User: The target is protein SEY1 from Salix, possibly a single domain of it, and the binder is a 64-residue minibinder.

Target: MLKLVQYDKEAIHFIESIRDDKRKELEKEALQVLYPDYATMLRHLRSSALKYVETRFTEEVMKRKTKAAFEASIDSIIKDTKDKFEKESRDVSISKEWDASATRENLSSEIEKRKYEAEAKFKKFSKKTKLLKGLKQGIGKAGAVVAQAATEAAVGAAVAAGASEILDNSDSTANDLAGETFDNSPN

Starting binder: MSKELLEEFEKASKKVKNAAEVLELMLKFYDKYLDRNGDNPEAQEFFQELLKRVKAWMRRKIKS

A model of the two together, with the target as the first chain:
């Protein structure tokens, strides 16, 4: 009788449907259990990205001689950092519904703050370098004895500006308002 | 038996490229467990062991 065969097919289909429903419930449970780990991973990715940016920006402040070269390097670092974050966050996203956009926006904001700080430090470092050059030239015109004194003042501090915001012990254009731009903070 | 399935899952998960594939692989291995052992009280424990390995997989992706 065809009815018995039909009942057997319906029973097999019903059993497969029950297992499919169980699978969907387990998937839902897995997503709930794994979401906190995903959120933690995003925070780690953000932290690593910001550390990389901070390190690289500090290096470029000290390394680059021109504003154009500095800005190009900074923009490249930002792009690389954001691209890496996007790839890594996608790789750990189990669900298409899991959204990294809040962390992405926060990362972008924090990067922009650090870009602004790095640009300010670059200007400050460049200003001290120009002042030192002017001091050496002015001393050369005034005589060798004066050059020795200015050179001593100049040698002590230019590099420390990249580390601590000091030109008062950085090479200075000395005679003037060099003290006023120091940051008065030797640190 | 379940140790063998967990080892197979671990090996297979190394070939997977993204987290969505790891989830699918996890559910596949849970079905393999049920096919071999039936739905019994240890099935939930096996599921939890698979979840632990998925968590480990996610952490390795961050470090690499």
């Amino acid at each position: 009788m065809l009815k018995l065969v039909q009942y057997d097919k319906e029973a097999i289909h019903f059993i497969e449907s029950i297992r499919d429903d169980k699978r969907k419930e387990l998937e839902k449970e897995a997503l709930q259990v794994l979401y906190p780990d995903y959120a933690t991973m995003l925070r780690h990715l953000r932290s690593s990205a910001l550390k990389y940016v901070e390190t690289r920006f500090t290096e470029e402040v000290m390394k680059r001689k021109t504003k154009a070269a500095f800005e190009a390097s900074i923009d490249s670092i930002i792009k690389d950092t954001k691209d890496k974050f996007e790839k890594e966050s996608r790789d750990v996203s189990i669900s298409k519904e899991w959204d990294a956009s809040a962390t992405r926006e926060n990362l972008s904001s924090e990067i922009e703050k650090r870009k602004y700080e790095a640009e300010a430090k670059f200007k400050k470092f460049s200003k001290k370098t120009k002042l030192l050059k002017g001091l050496k030239q002015g001393i050369g015109k005034a005589g060798a004895v004066v050059a020795q004194a200015a050179t001593e003042a100049a040698v002590g501090a230019a590099v420390a500006a990249g580390a601590s915001e000091i030109l008062d012990n950085s090479d200075s254009t000395a005679n003037d308002l060099a003290g006023e731009t120091f940051d008065n903070s030797p640190n | 038996m379940s140790k063998e399935l967990l080892e197979e899952f671990e090996k297979a998960s190394k070939k997977v490229k993204n987290a969505a594939e790891v989830l699918e692989l996890m559910l596949k291995f849970y079905d393999k467990y049920l096919d071999r052992n039936g739905d019994n009280p240890e099935a939930q424990e096996f599921f939890q062991e698979l979840l632990k390995r998925v968590k480990a997989w996610m952490r390795r992706k961050i470090k690499s």

Where is the site?

Expert: It spans the target's helical stretch from about K22 to H44, plus D91 through I94. All structures and outcomes here are computed, not measured in an assay.

User: The binder's E24 grazes target R23, and its L27 touches target R23, L26 and E27. Explain what E24D with L27Y does to binding.

Expert: Predicted binding is about unchanged, so the parent sequence stays. D24 has no steady contact, and Y27 keeps target R23 and E27 but loses L26. The ring seems to offer no advantage.

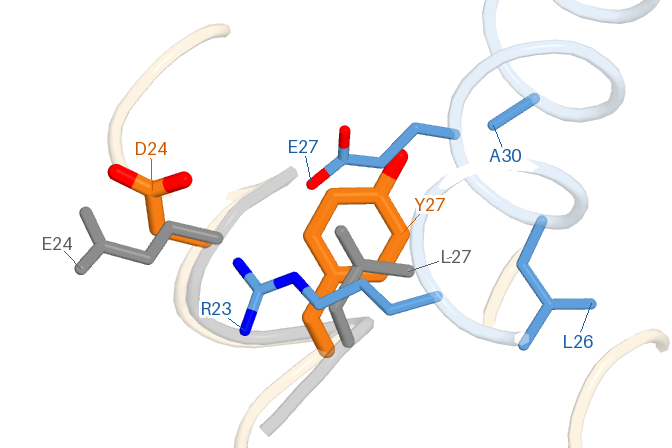
L27Y and E24D near target R23, L26, E27 and A30, with old side chains gray, new ones orange and target residues blue. The close-ups each come from a single predicted structure, whose polar contacts are dashed; the discussion ignores those that don't recur across predictions.

User: Binder L51 rests against target A30, V33 and L34. What happens with L51M?

Expert: Predicted binding weakens, so the mutation is dropped. Methionine reaches the same residues, but binder R59 loses its salt bridge to target D37. A longer, more flexible chain may fit this nonpolar patch less well.

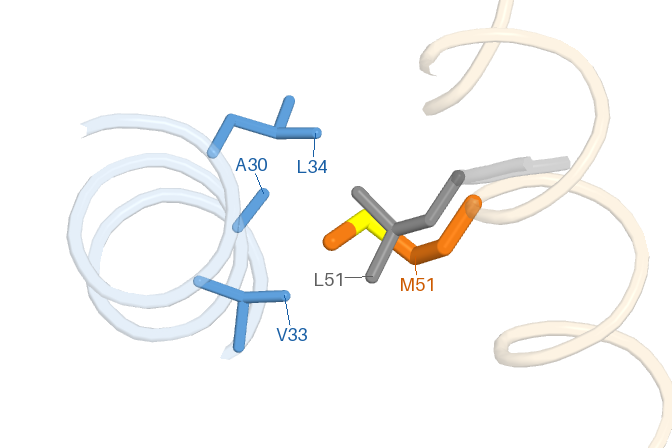
L51M beside target A30, V33 and L34.

User: Binder L23 touches target E27 and I94. Does L23I lose or gain affinity?

Expert: Neither, as modelled, and it isn't kept. I23 holds target I94 and loses E27, so rearranging a side chain of this size apparently matters little.

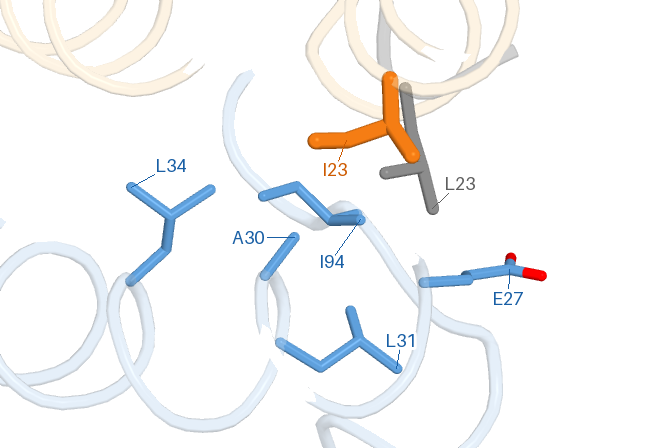
L23I with target E27, A30, L31, L34 and I94.

User: Back at binder L51, on target A30, V33 and L34, is binding preserved with L51I?

Expert: It is preserved and improved in the prediction, making this the parent sequence. I51 touches only target V33, while binder L23 gains target L31 and the salt bridges to target R19 disappear. The contacts don't explain the gain, though a compact, branched side chain may seat the helix better.

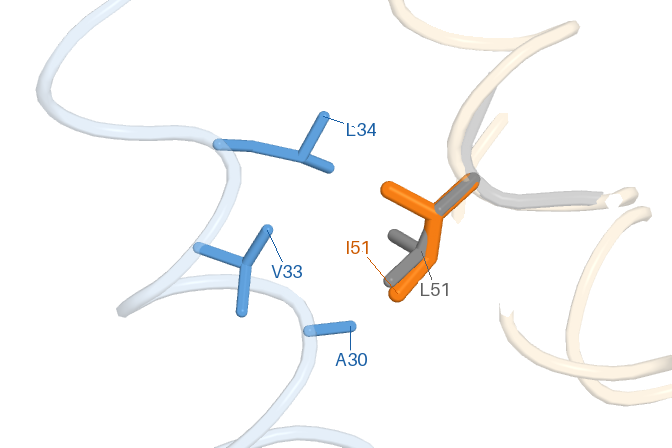
L51I near target A30, V33 and L34, with the old binder laid onto the new pose.

User: Binder M58 contacts target D37, Y38, M41 and I94, while binder R59 pairs with D37 and touches M41. Does M58A with R59Y hurt binding?

Expert: Yes, predicted binding is far worse, and the pair is discarded. No reliable bound arrangement emerges. Removing both nonpolar bulk and a positive charge could be responsible, but this step can't separate them.

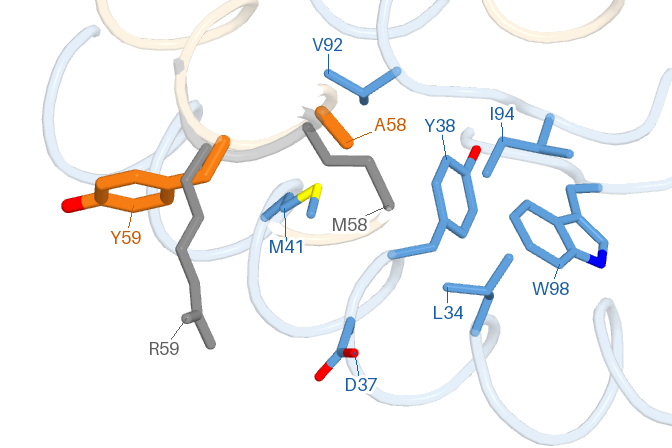
M58A and R59Y with target residues including D37, Y38, M41 and I94.

User: Binder M1 has no steady contact, and M58 still meets target D37, Y38, M41 and I94. Explain what M1S with M58F does.

Expert: It enhances predicted binding, and both mutations enter the parent sequence. S1 stays off the interface, and F58 lies against target D37 and I94. Binder A19 regains a backbone hydrogen bond to target D91, and the bridges to target R19 return. The rigid ring is the likelier contributor, though it isn't tested alone.

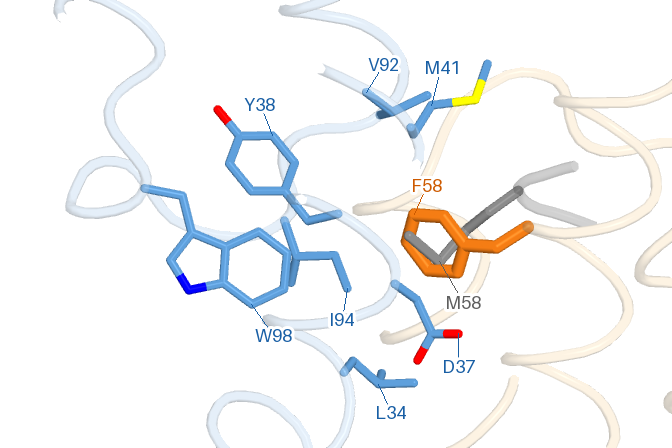
M58F with target residues including L34, D37, Y38, M41 and I94.

User: Binder N18 touches target D91, and binder L23 touches target I94. What happens if we go with N18T and L23F?

Expert: Predicted binding improves, so both are carried forward. T18 keeps the D91 contact, while F23 spreads across target E27, A30, L31, L34 and I94. Binder D39 gains a salt bridge to target K22, and those to R19 vanish. The ring plausibly fills a largely hydrophobic hollow, but T18 may share the credit.

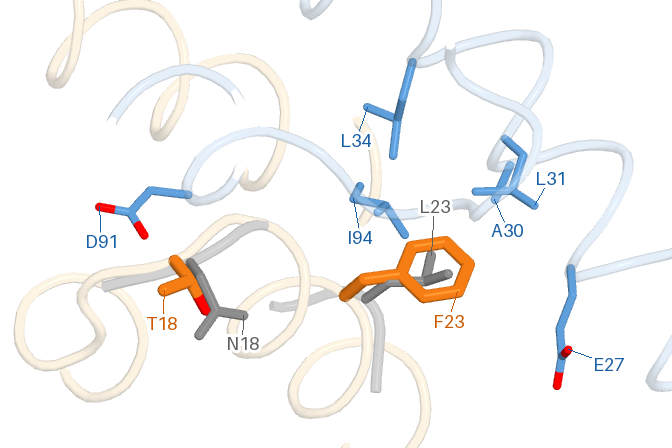
L23F and N18T with target E27, A30, L31, L34, D91 and I94.

User: Binder A19 touches target V92 and I94 and bonds to D91, backbone to backbone. Binder F23 covers that hollow. Does A19V with F23Y lose or gain affinity?

Expert: It loses a great deal of predicted affinity and is set aside. V19 still touches target V92 and I94, but the backbone bond goes, as does binder T18's contact with D91. Y23 loses target E27 and A30. Valine may crowd the close backbone approach, or the hydroxyl may be unwelcome.

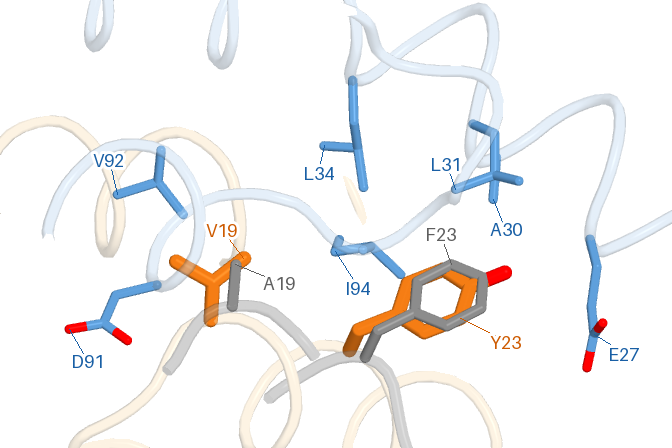
F23Y and A19V with target E27, A30, L31, L34 and D91, V92 and I94.

User: Binder Y30 touches target L26. Binder K55 forms a salt bridge with target D37 and a hydrogen bond to V33's backbone. Is binding preserved with Y30W and K55L?

Expert: No, it is predicted to fall, so the parent sequence stands. W30 keeps target L26, and L55 touches target V33 and L34 but can make neither polar interaction. That loss is a plausible cause, though the bulkier W30 could contribute.

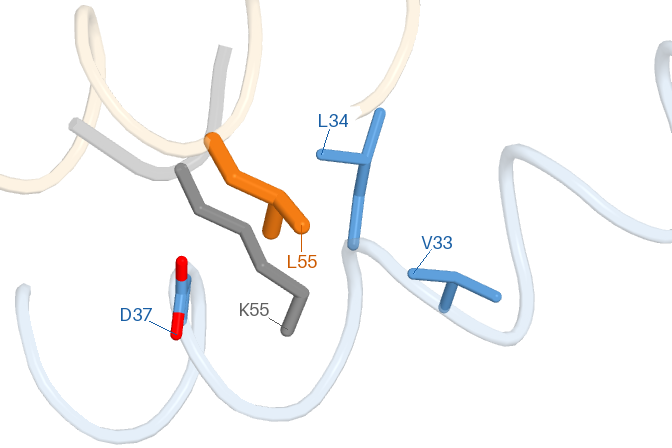
K55L beside target V33, L34 and D37.

User: Binder L27 touches target E27, and binder D39 pairs with target K22. Does L27V with D39Y hurt binding?

Expert: No, computed binding is essentially unchanged, and neither is kept. V27 touches target R23 and E27, and Y39 lies against K22 without a salt bridge. The bridges to target R19 reappear, perhaps compensating.

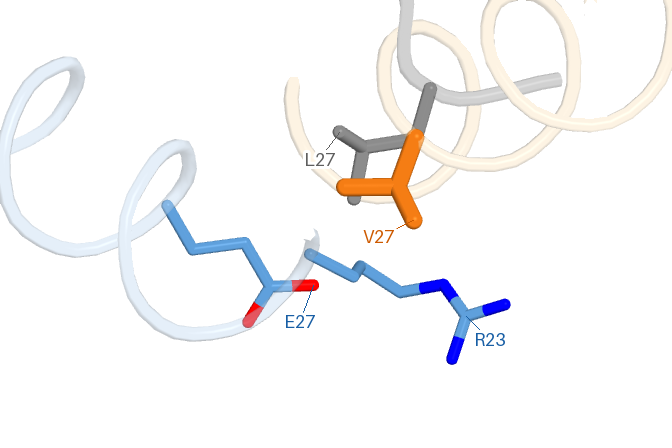
L27V beside target R23 and E27.

User: Binder D31 pairs with target R23, and K55 still engages target D37 and V33. Explain what D31N with K55R does.

Expert: It leaves predicted binding about the same, and the parent sequence too. N31 only brushes R23, while R55 keeps the D37 salt bridge without bonding to V33. This suggests that the charge at binder position 55 matters more than that hydrogen bond.

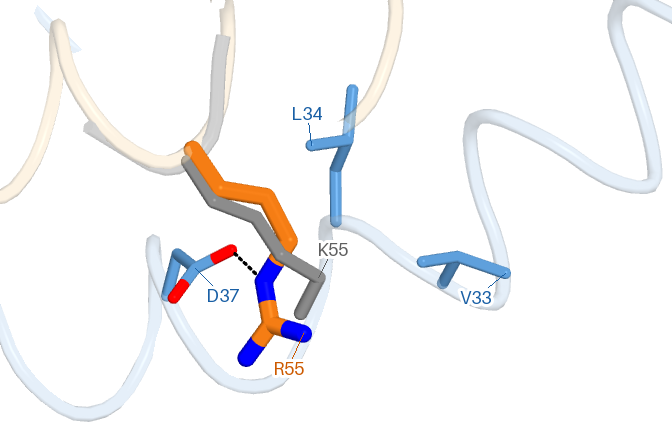
K55R beside target V33, L34 and D37.

User: Binder A20 only skims target S93 and I94. What happens with A20E?

Expert: Nothing much in the prediction, so alanine stays. E20 makes equally faint contact, and probably leaves its charge in solvent.

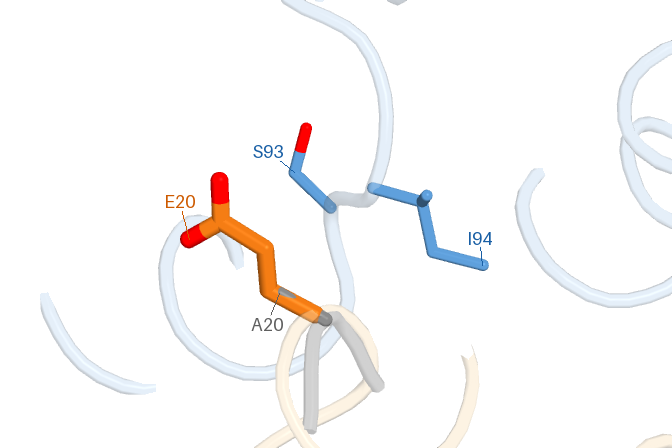
A20E near target S93 and I94.

User: Binder A19 still sits against target D91, V92 and I94, and F23 in its hollow. Does A19W with F23Y lose or gain affinity?

Expert: It loses predicted affinity and isn't adopted. W19 reaches target D37, Y38 and M41 as well as V92 and I94, and Y23 hydrogen-bonds to target E27. Yet the backbone bond and binder T18's contact with target D91 vanish again, and the added contacts apparently can't compensate.

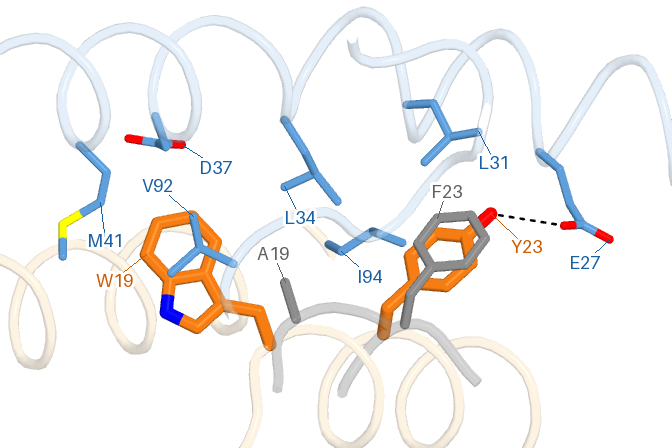
F23Y and A19W with target residues including E27, D37, M41, V92 and I94.

User: Binder F23 touches target E27, A30, L31, L34 and I94. Is binding preserved with F23Y alone?

Expert: Yes, it is essentially preserved as modelled, though F23 is retained. Y23 keeps target L31, L34 and I94. With tyrosine tolerated, the earlier paired losses point to replacing binder A19, probably through the lost bond to D91. Size alone can't explain them, since the valine variant fares worse than the tryptophan one.

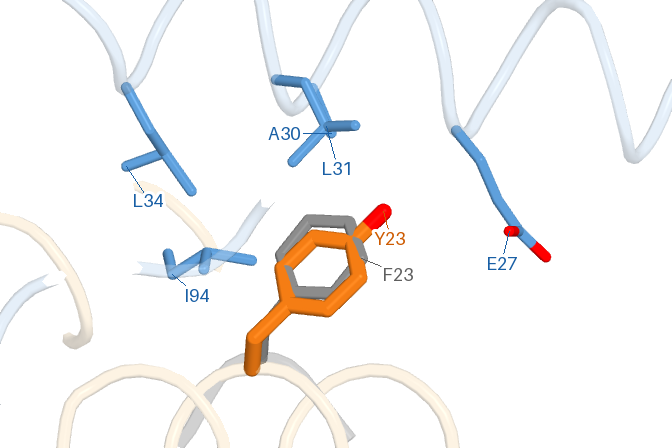
F23Y with target E27, A30, L31, L34 and I94.

User: Binder Q44 lightly brushes target L26 and E29. Does Q44K hurt binding?

Expert: No, predicted binding hardly moves, and the mutation isn't kept. K44 forms a salt bridge with target E29, but water may compete for such a pair, leaving little gain.

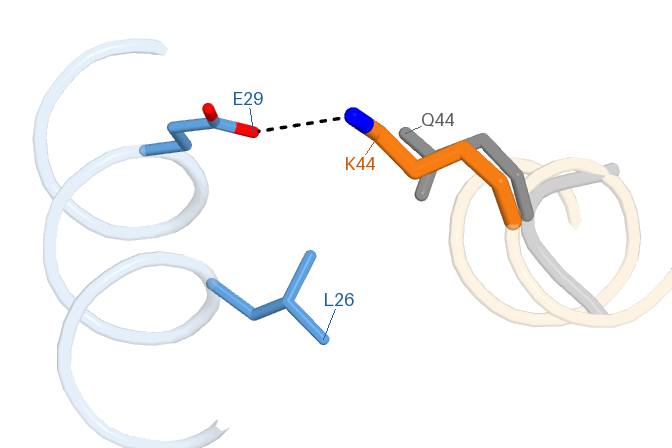
Q44K near target L26 and E29.

User: Which design is best overall?

Expert: The one carrying M1S, N18T, L23F, L51I and M58F. It has a confidently modelled interface and is predicted to bind far better than the start.

Final binder: SSKELLEEFEKASKKVKTAAEVFELMLKFYDKYLDRNGDNPEAQEFFQELIKRVKAWFRRKIKS

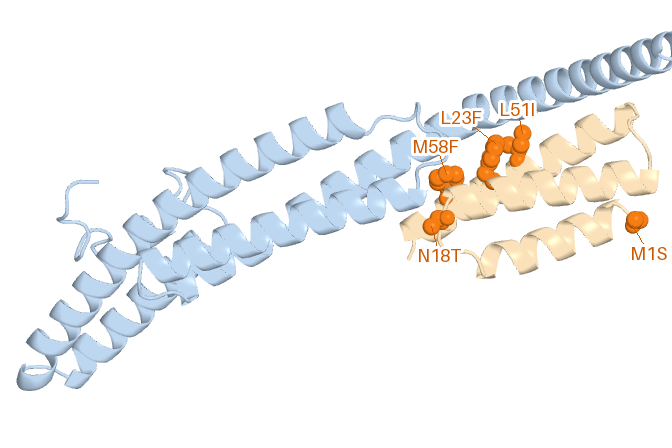
The final complex, with the target pale blue, the binder pale orange and side chains that differ from the start as orange spheres.

User: What does this target want from a binder?

Expert: The predictions favor nonpolar coverage of target A30, L31, L34 and I94. On the binder, that means an aromatic ring at 23, isoleucine over leucine or methionine at 51, and probably phenylalanine at 58. They also favor alanine at 19, whose backbone meets target D91, and a positive side chain at 55 facing target D37.

They disfavor valine or tryptophan at 19, at least alongside Y23, and the pairs M58A with R59Y and Y30W with K55L. Binder positions 20, 24, 27, 31, 39 and 44 tolerate the mutations tried, and extra salt bridges at the edge bring no consistent predicted benefit.